# Antibody Fv variants against a MafI family immunity protein

The target was a MafI family immunity protein from Acidipropionibacterium, or possibly one domain of it. The site was a mostly helical surface on which tyrosines lay among acidic side chains.

Target sequence: MDPDDRNAVYSALRDVAQMDGLPAEDSENVTSLLDVGELQVAFEILCTQLYEYDVVLTVDAMQDLQSCERLLHTDPKYLDCLRDSQEHGEGNAT

Starting Fv: VH: QVQLQESGAGLVKPSETLSLTCGVAGGSIGGYFWSWIRQPPGKGLEWIGEILSFGIAFYNPSLKSRVTISVDTSKSQFSLKLSSVTAADTAVYYCARRDRRRIGVEKKIYWGQGTLVTVSS VL: DIQMTQSPSILSASVGDRVTITCRASQSFFGELAWYQQKPGKAPTLVIYDATNLASGVPSRFSGTESGTEFTLTISSLQPDDFATYYCQQYPSFLSTFGQGTKLEIK

Backbone model:
């Protein structure tokens, strides 16, 4: 990965990890993974935790995650599942 | 209440594939995590993996090379396949639904009854 | 990988005793810790969530603590219904791990 692209991914994921609705512990864990260079693992964990806590994403955050997916060449299902969750909201109805 | 029921063959030959289905009643399949956990007789619980309603699955690293979890939303079912089984795979297999977390809210986990699968040497 | 080391493996006690079971994580983890009770032939049931919170319907004699990577389950005055096997479970996003279990049996 080009160093400029690596730095762009680092900055984007760190910023998205600070979003409201994500617990502080999760934000810290993602940042720790980023700081040790585990960018792909950090992306995968971040996407799943955003899904886990039903975090509503801004347009900018979704665009940043899309860019990270392309630069990291990750399995598209992480972002696809998160995108579908934002549109449909398949919560428990009791 | 959501109700979960494991089904499948209770006896599997070594080197073959263990295959189980969990039927989901009394609730939707979407919006939840669908898990498999096993327990060898007289031993502790081992998390096998879980699948998101949108098809992303995660597996215990020690089993990852042999395990597949899938979901069929149209049938309200999810399934487990474990390949190349040995006697060490003899266990009670549980399916479970895990609710998504929200900050400060008790997470509900709904367990199936469990089904014994014996790998006969 | 996060390993959960649970102790003791077997705990013999009498009705009325105060008992404590410990789980230690091999490292800090991103997630929650739960305690489960399991009786023979039955699926586990939740006792404690988020390390310290009683699950709905669980008697107040059960309590949980967290200090660093050490987690405890305490039963302040053991009742006959409490003899069971107890498991801790750490719950990072999709990579969960159980402790080995503690069998709490009548002395």

All structures and outcomes here came from a structure prediction model, not from measurement, and real binding may differ. Binder residues are marked HC (heavy chain) or LC (light chain), and unmarked residues belong to the target. Numbering runs sequentially along each chain and follows no antibody scheme. Each variant was made from, and compared with, the best design up to that point, called the parent.

1. HC L52I + HC F54S + LC F30S + LC S93Y was predicted to strengthen binding and became the parent. In CDR-H2, HC Ile52 kept the leucine's packing against Tyr51 and Cys81. HC Ser54 exchanged the phenylalanine's contacts with Tyr51, Cys81 and Asp84 for a hydrogen bond to Asp84. In CDR-L1, LC Ser30 lay against Glu25, whereas the phenylalanine had met Asn29 and Ile45. In CDR-L3, LC Tyr93 gave up the serine's hydrogen bond to Gln49 and rested on Ile45 and Thr48. The pose also shifted, and no single mutation could be credited.

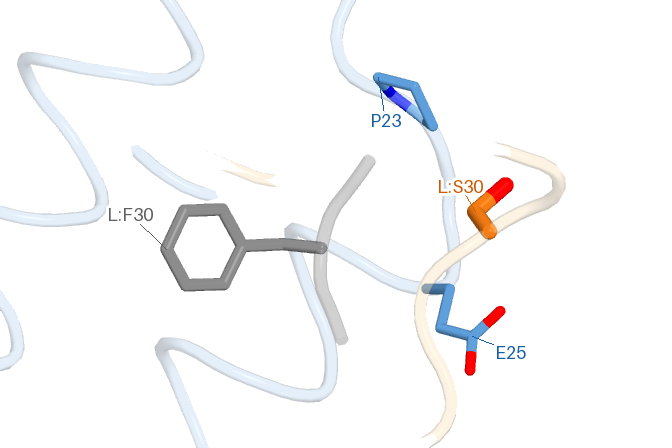
LC F30S near target Pro23 and Glu25, with the old binder laid onto the new pose, the old side chain gray, the new one orange and target residues blue. In every panel, a dashed line is a polar contact in that particular model; some don't hold up in repeat predictions, and the text doesn't count them.

2. HC R101N + LC F94E was expected to be a far weaker binder, and the Fv could not be placed reliably. In the parent, HC Arg101 in CDR-H3 had lain against Glu52 and Tyr53 and hydrogen-bonded to the latter, while LC Phe94 in CDR-L3 had covered Thr48 and Tyr51. Removing a positive charge and adding a negative one probably suited this acidic site poorly, though the two effects were not separated.

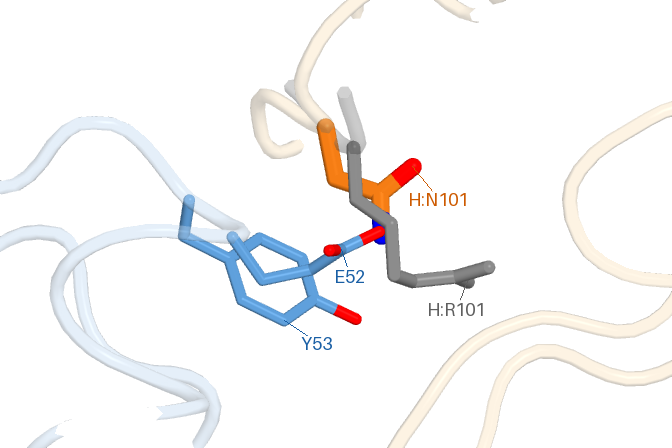
HC R101N with target Glu52 and Tyr53.

3. LC F94G left predicted binding about the same, so the parent was kept. Glycine lost the ring's contacts with Thr48 and Tyr51, and LC Tyr93 left Ile45 as the pose moved. New interactions may have compensated: HC Lys107 formed a salt bridge with Glu52, the LC Ser28 backbone hydrogen-bonded to Asn29, and LC Ser30 bonded to the Asp26 backbone.

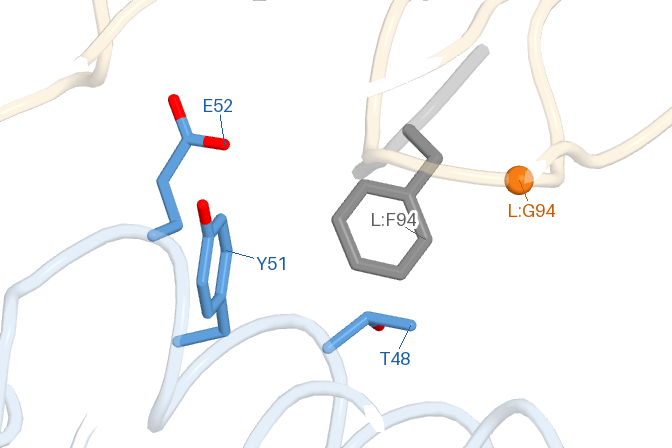
LC F94G with target Thr48, Tyr51 and Glu52.

4. LC F94S was predicted to weaken binding. Serine only grazed Thr48, where phenylalanine had packed against both Thr48 and Tyr51. Since glycine had been tolerated, loss of the ring alone did not explain this. The difference may have been that serine brought none of the compensating contacts seen with glycine.

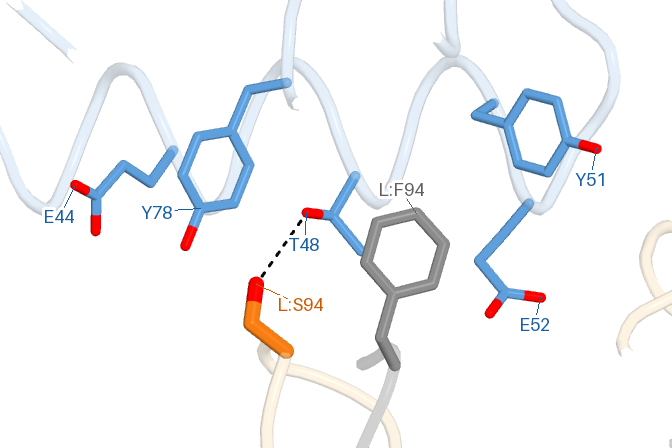
LC F94S with target Glu44, Thr48, Tyr51, Glu52 and Tyr78.

5. With LC Y91K, the Fv was expected to be a stronger binder, and the mutation was carried forward. Neither side chain at this CDR-L3 position made lasting contact with the target, so the effect was probably indirect, perhaps through loop shape or added positive charge. In a shifted pose, the backbones of HC Gly31 and HC Tyr32 in CDR-H1 hydrogen-bonded to Tyr51, and HC Tyr32 reached Asn92. In exchange, HC Ser54 lost its bond to Asp84, HC Ile56 left Asp80, and LC Tyr93 left Thr48.

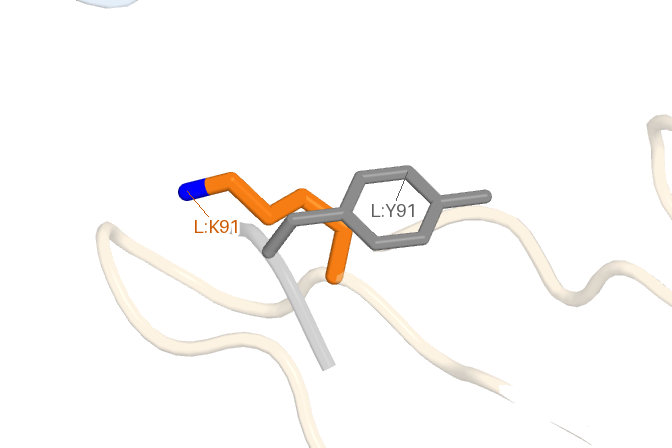
LC Y91K, with no target residue close enough to be drawn.

6. LC Y93H was predicted to weaken binding greatly. The tyrosine had hydrogen-bonded to Asn29 and the Glu25 backbone while lying against Asn29, Ile45 and Gln49. Histidine kept only the Ile45 contact and added a bond from its own backbone to Thr48. Being shorter and without a hydroxyl, it probably could not span the same surface. The pose changed and the CDR-H1 bonds to Tyr51 disappeared, although CDR-H2 regained contacts with Asp80 and Asp84.

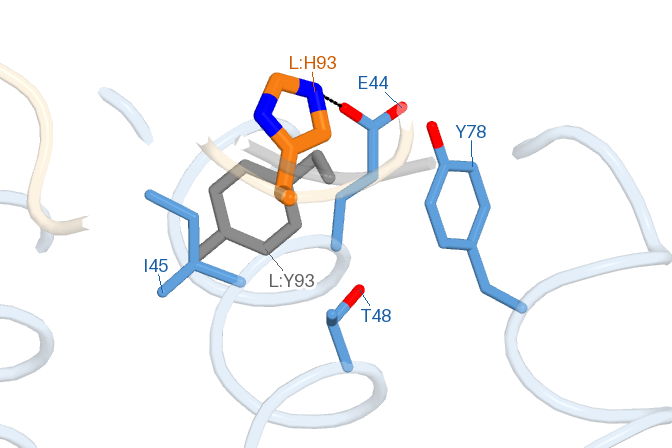
LC Y93H with target Glu44, Ile45, Thr48 and Tyr78, the old binder laid onto the new pose.

7. HC R98Y was expected to make a much weaker binder. This CDR-H3 arginine had formed a salt bridge with Glu52, whereas the neutral tyrosine found no stable partner on the target. The Fv shifted, gaining CDR-H2 contacts but losing the CDR-H1 bonds to Tyr51. The charge pair may therefore have helped to orient the binder as well as attract it.

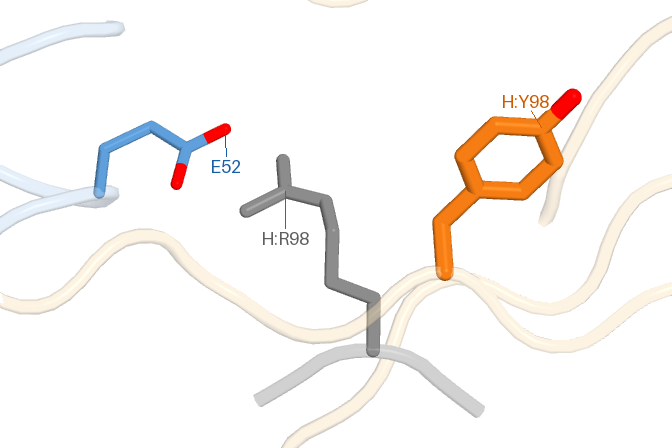
HC R98Y with target Glu52.

8. HC G30S + HC A57T was predicted to strengthen binding, giving a new parent. HC Ser30 in CDR-H1 rested against His88, where glycine had made no lasting contact. HC position 57 in CDR-H2 had no steady partner before or after. HC Arg100 lost a hydrogen bond to Ser85, and HC Arg101 lost one from its backbone to Glu52, although that pair stayed otherwise bonded. The His88 contact was a plausible contributor, but neither mutation was tried alone.

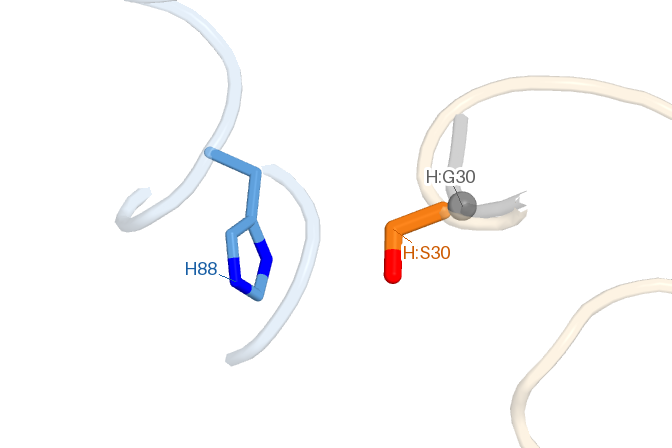
HC G30S with target His88.

9. LC F94G, tried on this parent, made little difference to predicted binding and was not adopted. The phenylalanine now lay against Ile45, and glycine gave up that contact with no gain elsewhere. This suggested that the ring contributed little in this pose.

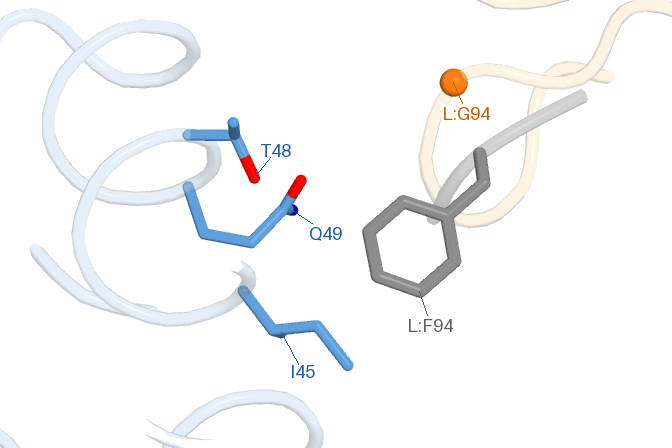
LC F94G with target Ile45, Thr48 and Gln49.

10. For HC Y32N, the prediction was weaker binding. The hydrogen bond to Tyr51 survived, as it came from the binder's backbone. Elsewhere, HC Arg101 stopped packing against Glu52 and Tyr53, and LC Glu32 came close to the like-charged Glu52. These indirect costs may have outweighed new hydrogen bonds from HC Arg102 to the Asp54 backbone and from the LC Ser30 backbone to Glu25.

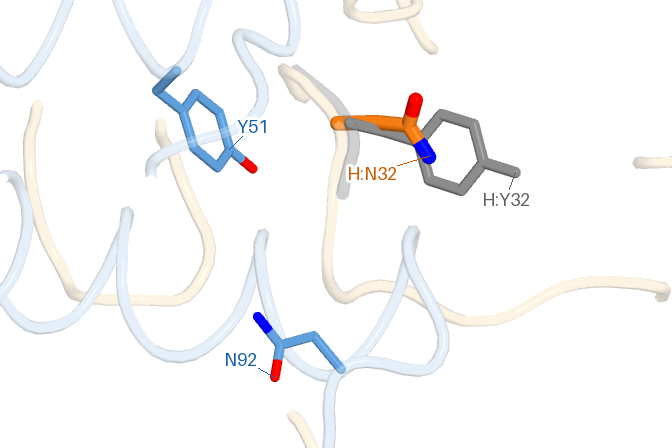
HC Y32N with target Tyr51 and Asn92.

11. HC S54N + HC R100Y + LC T52S + LC Y93F was expected to be a far weaker binder, with no dependable pose. In the parent, HC Ser54 had bonded to the Lys77 backbone and fitted against Lys77, Asp80 and Cys81. HC Arg100 in CDR-H3 had bonded to the Tyr51 backbone and formed a salt bridge with Asp54. LC Tyr93 had covered Asp26, Asn29 and Gln49, while LC Thr52 in CDR-L2 had no lasting contact. Losing the arginine's charge was one likely cost, but the mutations could not be judged separately.

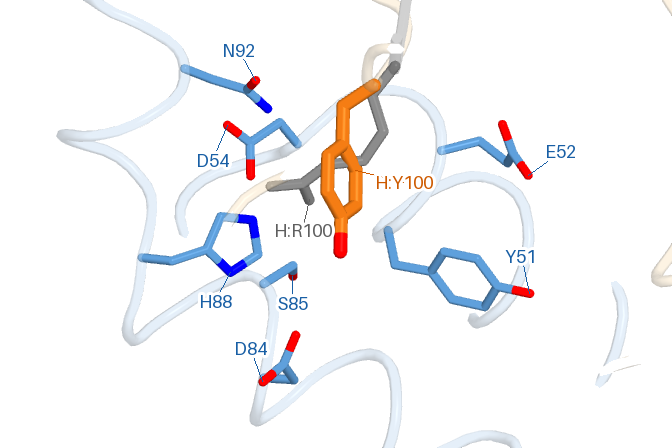
HC R100Y with target Tyr51, Glu52, Asp54, Asp84, Ser85, His88 and Asn92.

12. HC G55P + HC R98K + LC F29R + LC S30I was predicted to weaken binding sharply, and the arrangement of the complex was uncertain. HC Gly55 had only brushed Lys77, as LC Ser30 had Glu25, and LC Phe29 had no steady target contact. Lysine kept the charge of HC Arg98 but may not have reproduced its salt bridge with Glu52. Proline in CDR-H2 or the CDR-L1 changes could equally have distorted a loop.

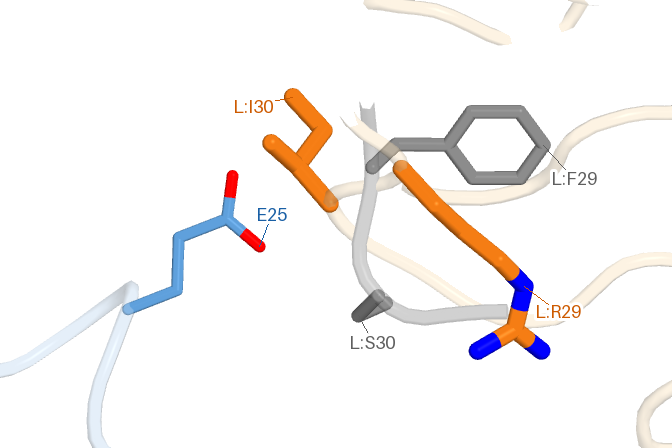
LC F29R + LC S30I with target Glu25, the variant laid onto the parent's pose.

13. With HC S54N + HC R102P, a much weaker binder was expected, and no reliable placement emerged. Proline could not replace the salt bridge from HC Arg102 to Asp54 and would also constrain CDR-H3. Asparagine may have been too large for the serine's place against Lys77, Asp80 and Cys81. Either change could have been responsible.

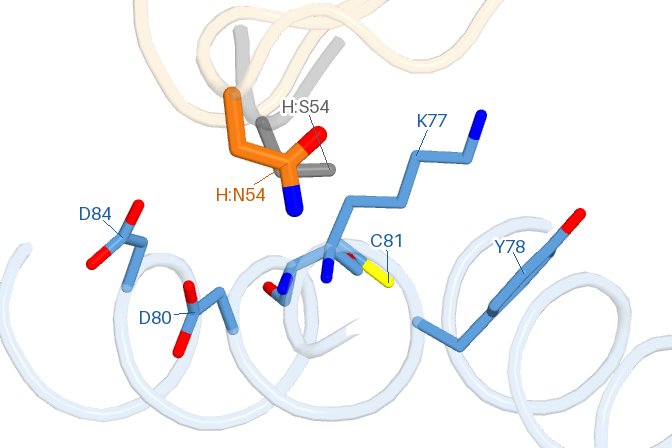
HC S54N with target Lys77, Tyr78, Asp80, Cys81 and Asp84, the variant laid onto the parent's pose.

14. LC Y93S + LC F94M was predicted to weaken binding. In a shifted pose, LC Ser93 merely skimmed Ile45 and Thr48, in place of the tyrosine's packing against Asp26, Asn29 and Gln49. LC Met94 lay on Thr48, Tyr51 and Tyr78, whereas phenylalanine had met Ile45. The methionine's contacts apparently did not make up for the missing rings.

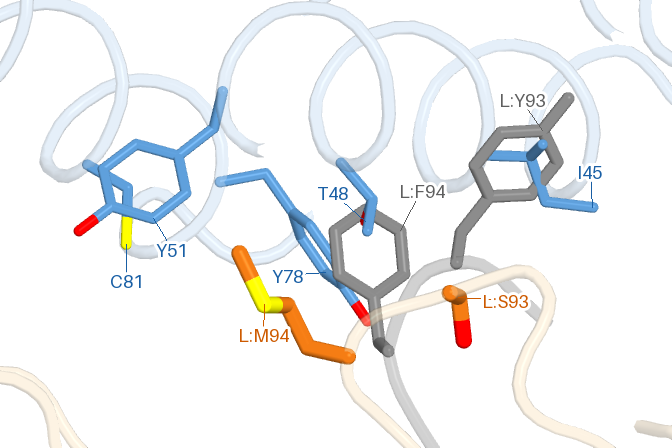
LC Y93S + LC F94M with target Ile45, Thr48, Tyr51, Tyr78 and Cys81, the old binder laid onto the new pose.

15. HC S28I + HC I52V + HC S54N + HC R101P was expected to give a far weaker binder. HC position 28 in CDR-H1 made no lasting contact either way. HC Val52 kept Tyr51 but lost Cys81, and HC Asn54 lost the Lys77 bond and only grazed Asp80, Cys81 and Asp84. HC Pro101 still lay against Glu52 and Tyr53, but the salt bridge and backbone bond to Glu52 were gone, consistent with proline's lack of charge and backbone NH. The pose moved and the CDR-H1 bonds to Tyr51 were lost too, leaving several possible causes.

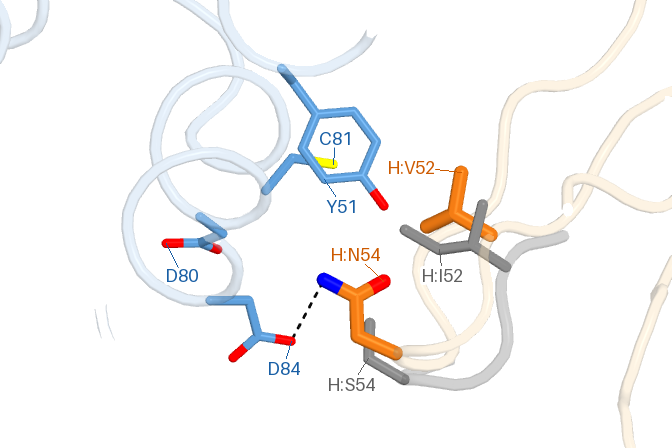
HC I52V + HC S54N with target Tyr51, Asp80, Cys81 and Asp84, the old binder laid onto the new pose.

16. LC E32W was predicted to leave binding essentially unchanged and was not kept. The CDR-L1 glutamate had hydrogen-bonded to Tyr53, while tryptophan made no stable contact. Either that bond mattered little, or its loss was offset by the removal of a negative charge and by new packing of LC Ser30 against Glu25.

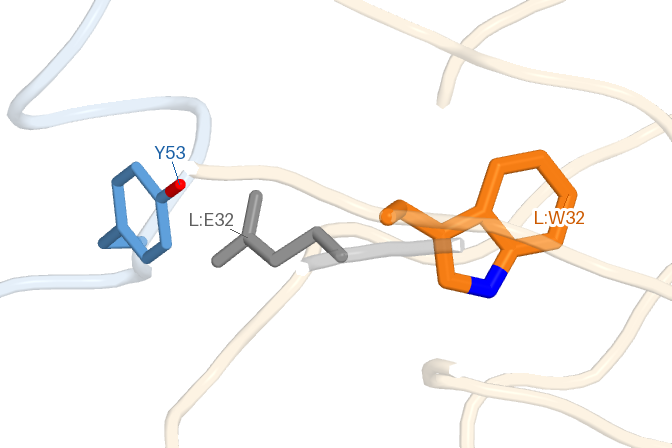
LC E32W with target Tyr53.

The best design was variant 8, which differed from the start by HC G30S + HC L52I + HC F54S + HC A57T + LC F30S + LC Y91K + LC S93Y. It was expected to be a far stronger binder than the starting Fv, although its interface was predicted with only moderate confidence.

Final Fv: VH: QVQLQESGAGLVKPSETLSLTCGVAGGSISGYFWSWIRQPPGKGLEWIGEIISSGITFYNPSLKSRVTISVDTSKSQFSLKLSSVTAADTAVYYCARRDRRRIGVEKKIYWGQGTLVTVSS VL: DIQMTQSPSILSASVGDRVTITCRASQSFSGELAWYQQKPGKAPTLVIYDATNLASGVPSRFSGTESGTEFTLTISSLQPDDFATYYCQQKPYFLSTFGQGTKLEIK

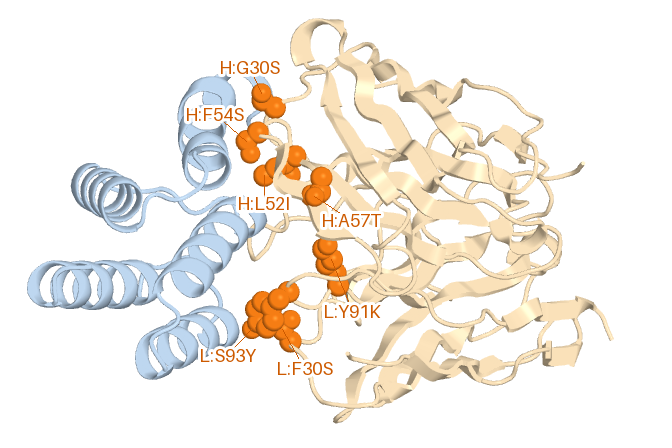
The whole final complex, with the target pale blue, the binder pale orange and side chains that differ from the start as orange spheres.

The predictions favored an arginine-rich CDR-H3 facing the target's acidic patch, with HC Arg98 and HC Arg101 on Glu52, and HC Arg100 and HC Arg102 on Asp54. Every variant that replaced one of these was predicted to bind far more weakly, though only HC Arg98 was changed alone. Beside them, the favored pose held Tyr51 through packing by HC Phe33 and HC Ile52 and backbone bonds from HC Gly31 and HC Tyr32, where tyrosine was preferred to asparagine. Small serines at HC positions 30 and 54 fitted against His88 and the helix carrying Lys77, though neither was tested alone. On the light chain, the predictions favored a long aromatic side chain, LC Tyr93, across Asn29 and Gln49, and a positive one, LC Lys91, away from direct contact. LC Phe94 tolerated glycine but not serine, and LC Glu32 tolerated tryptophan. The predictions argued against losing CDR-H3 arginines or shortening LC Tyr93 and, on evidence from combined mutations only, against HC Asn54 or prolines in CDR-H2 and CDR-H3.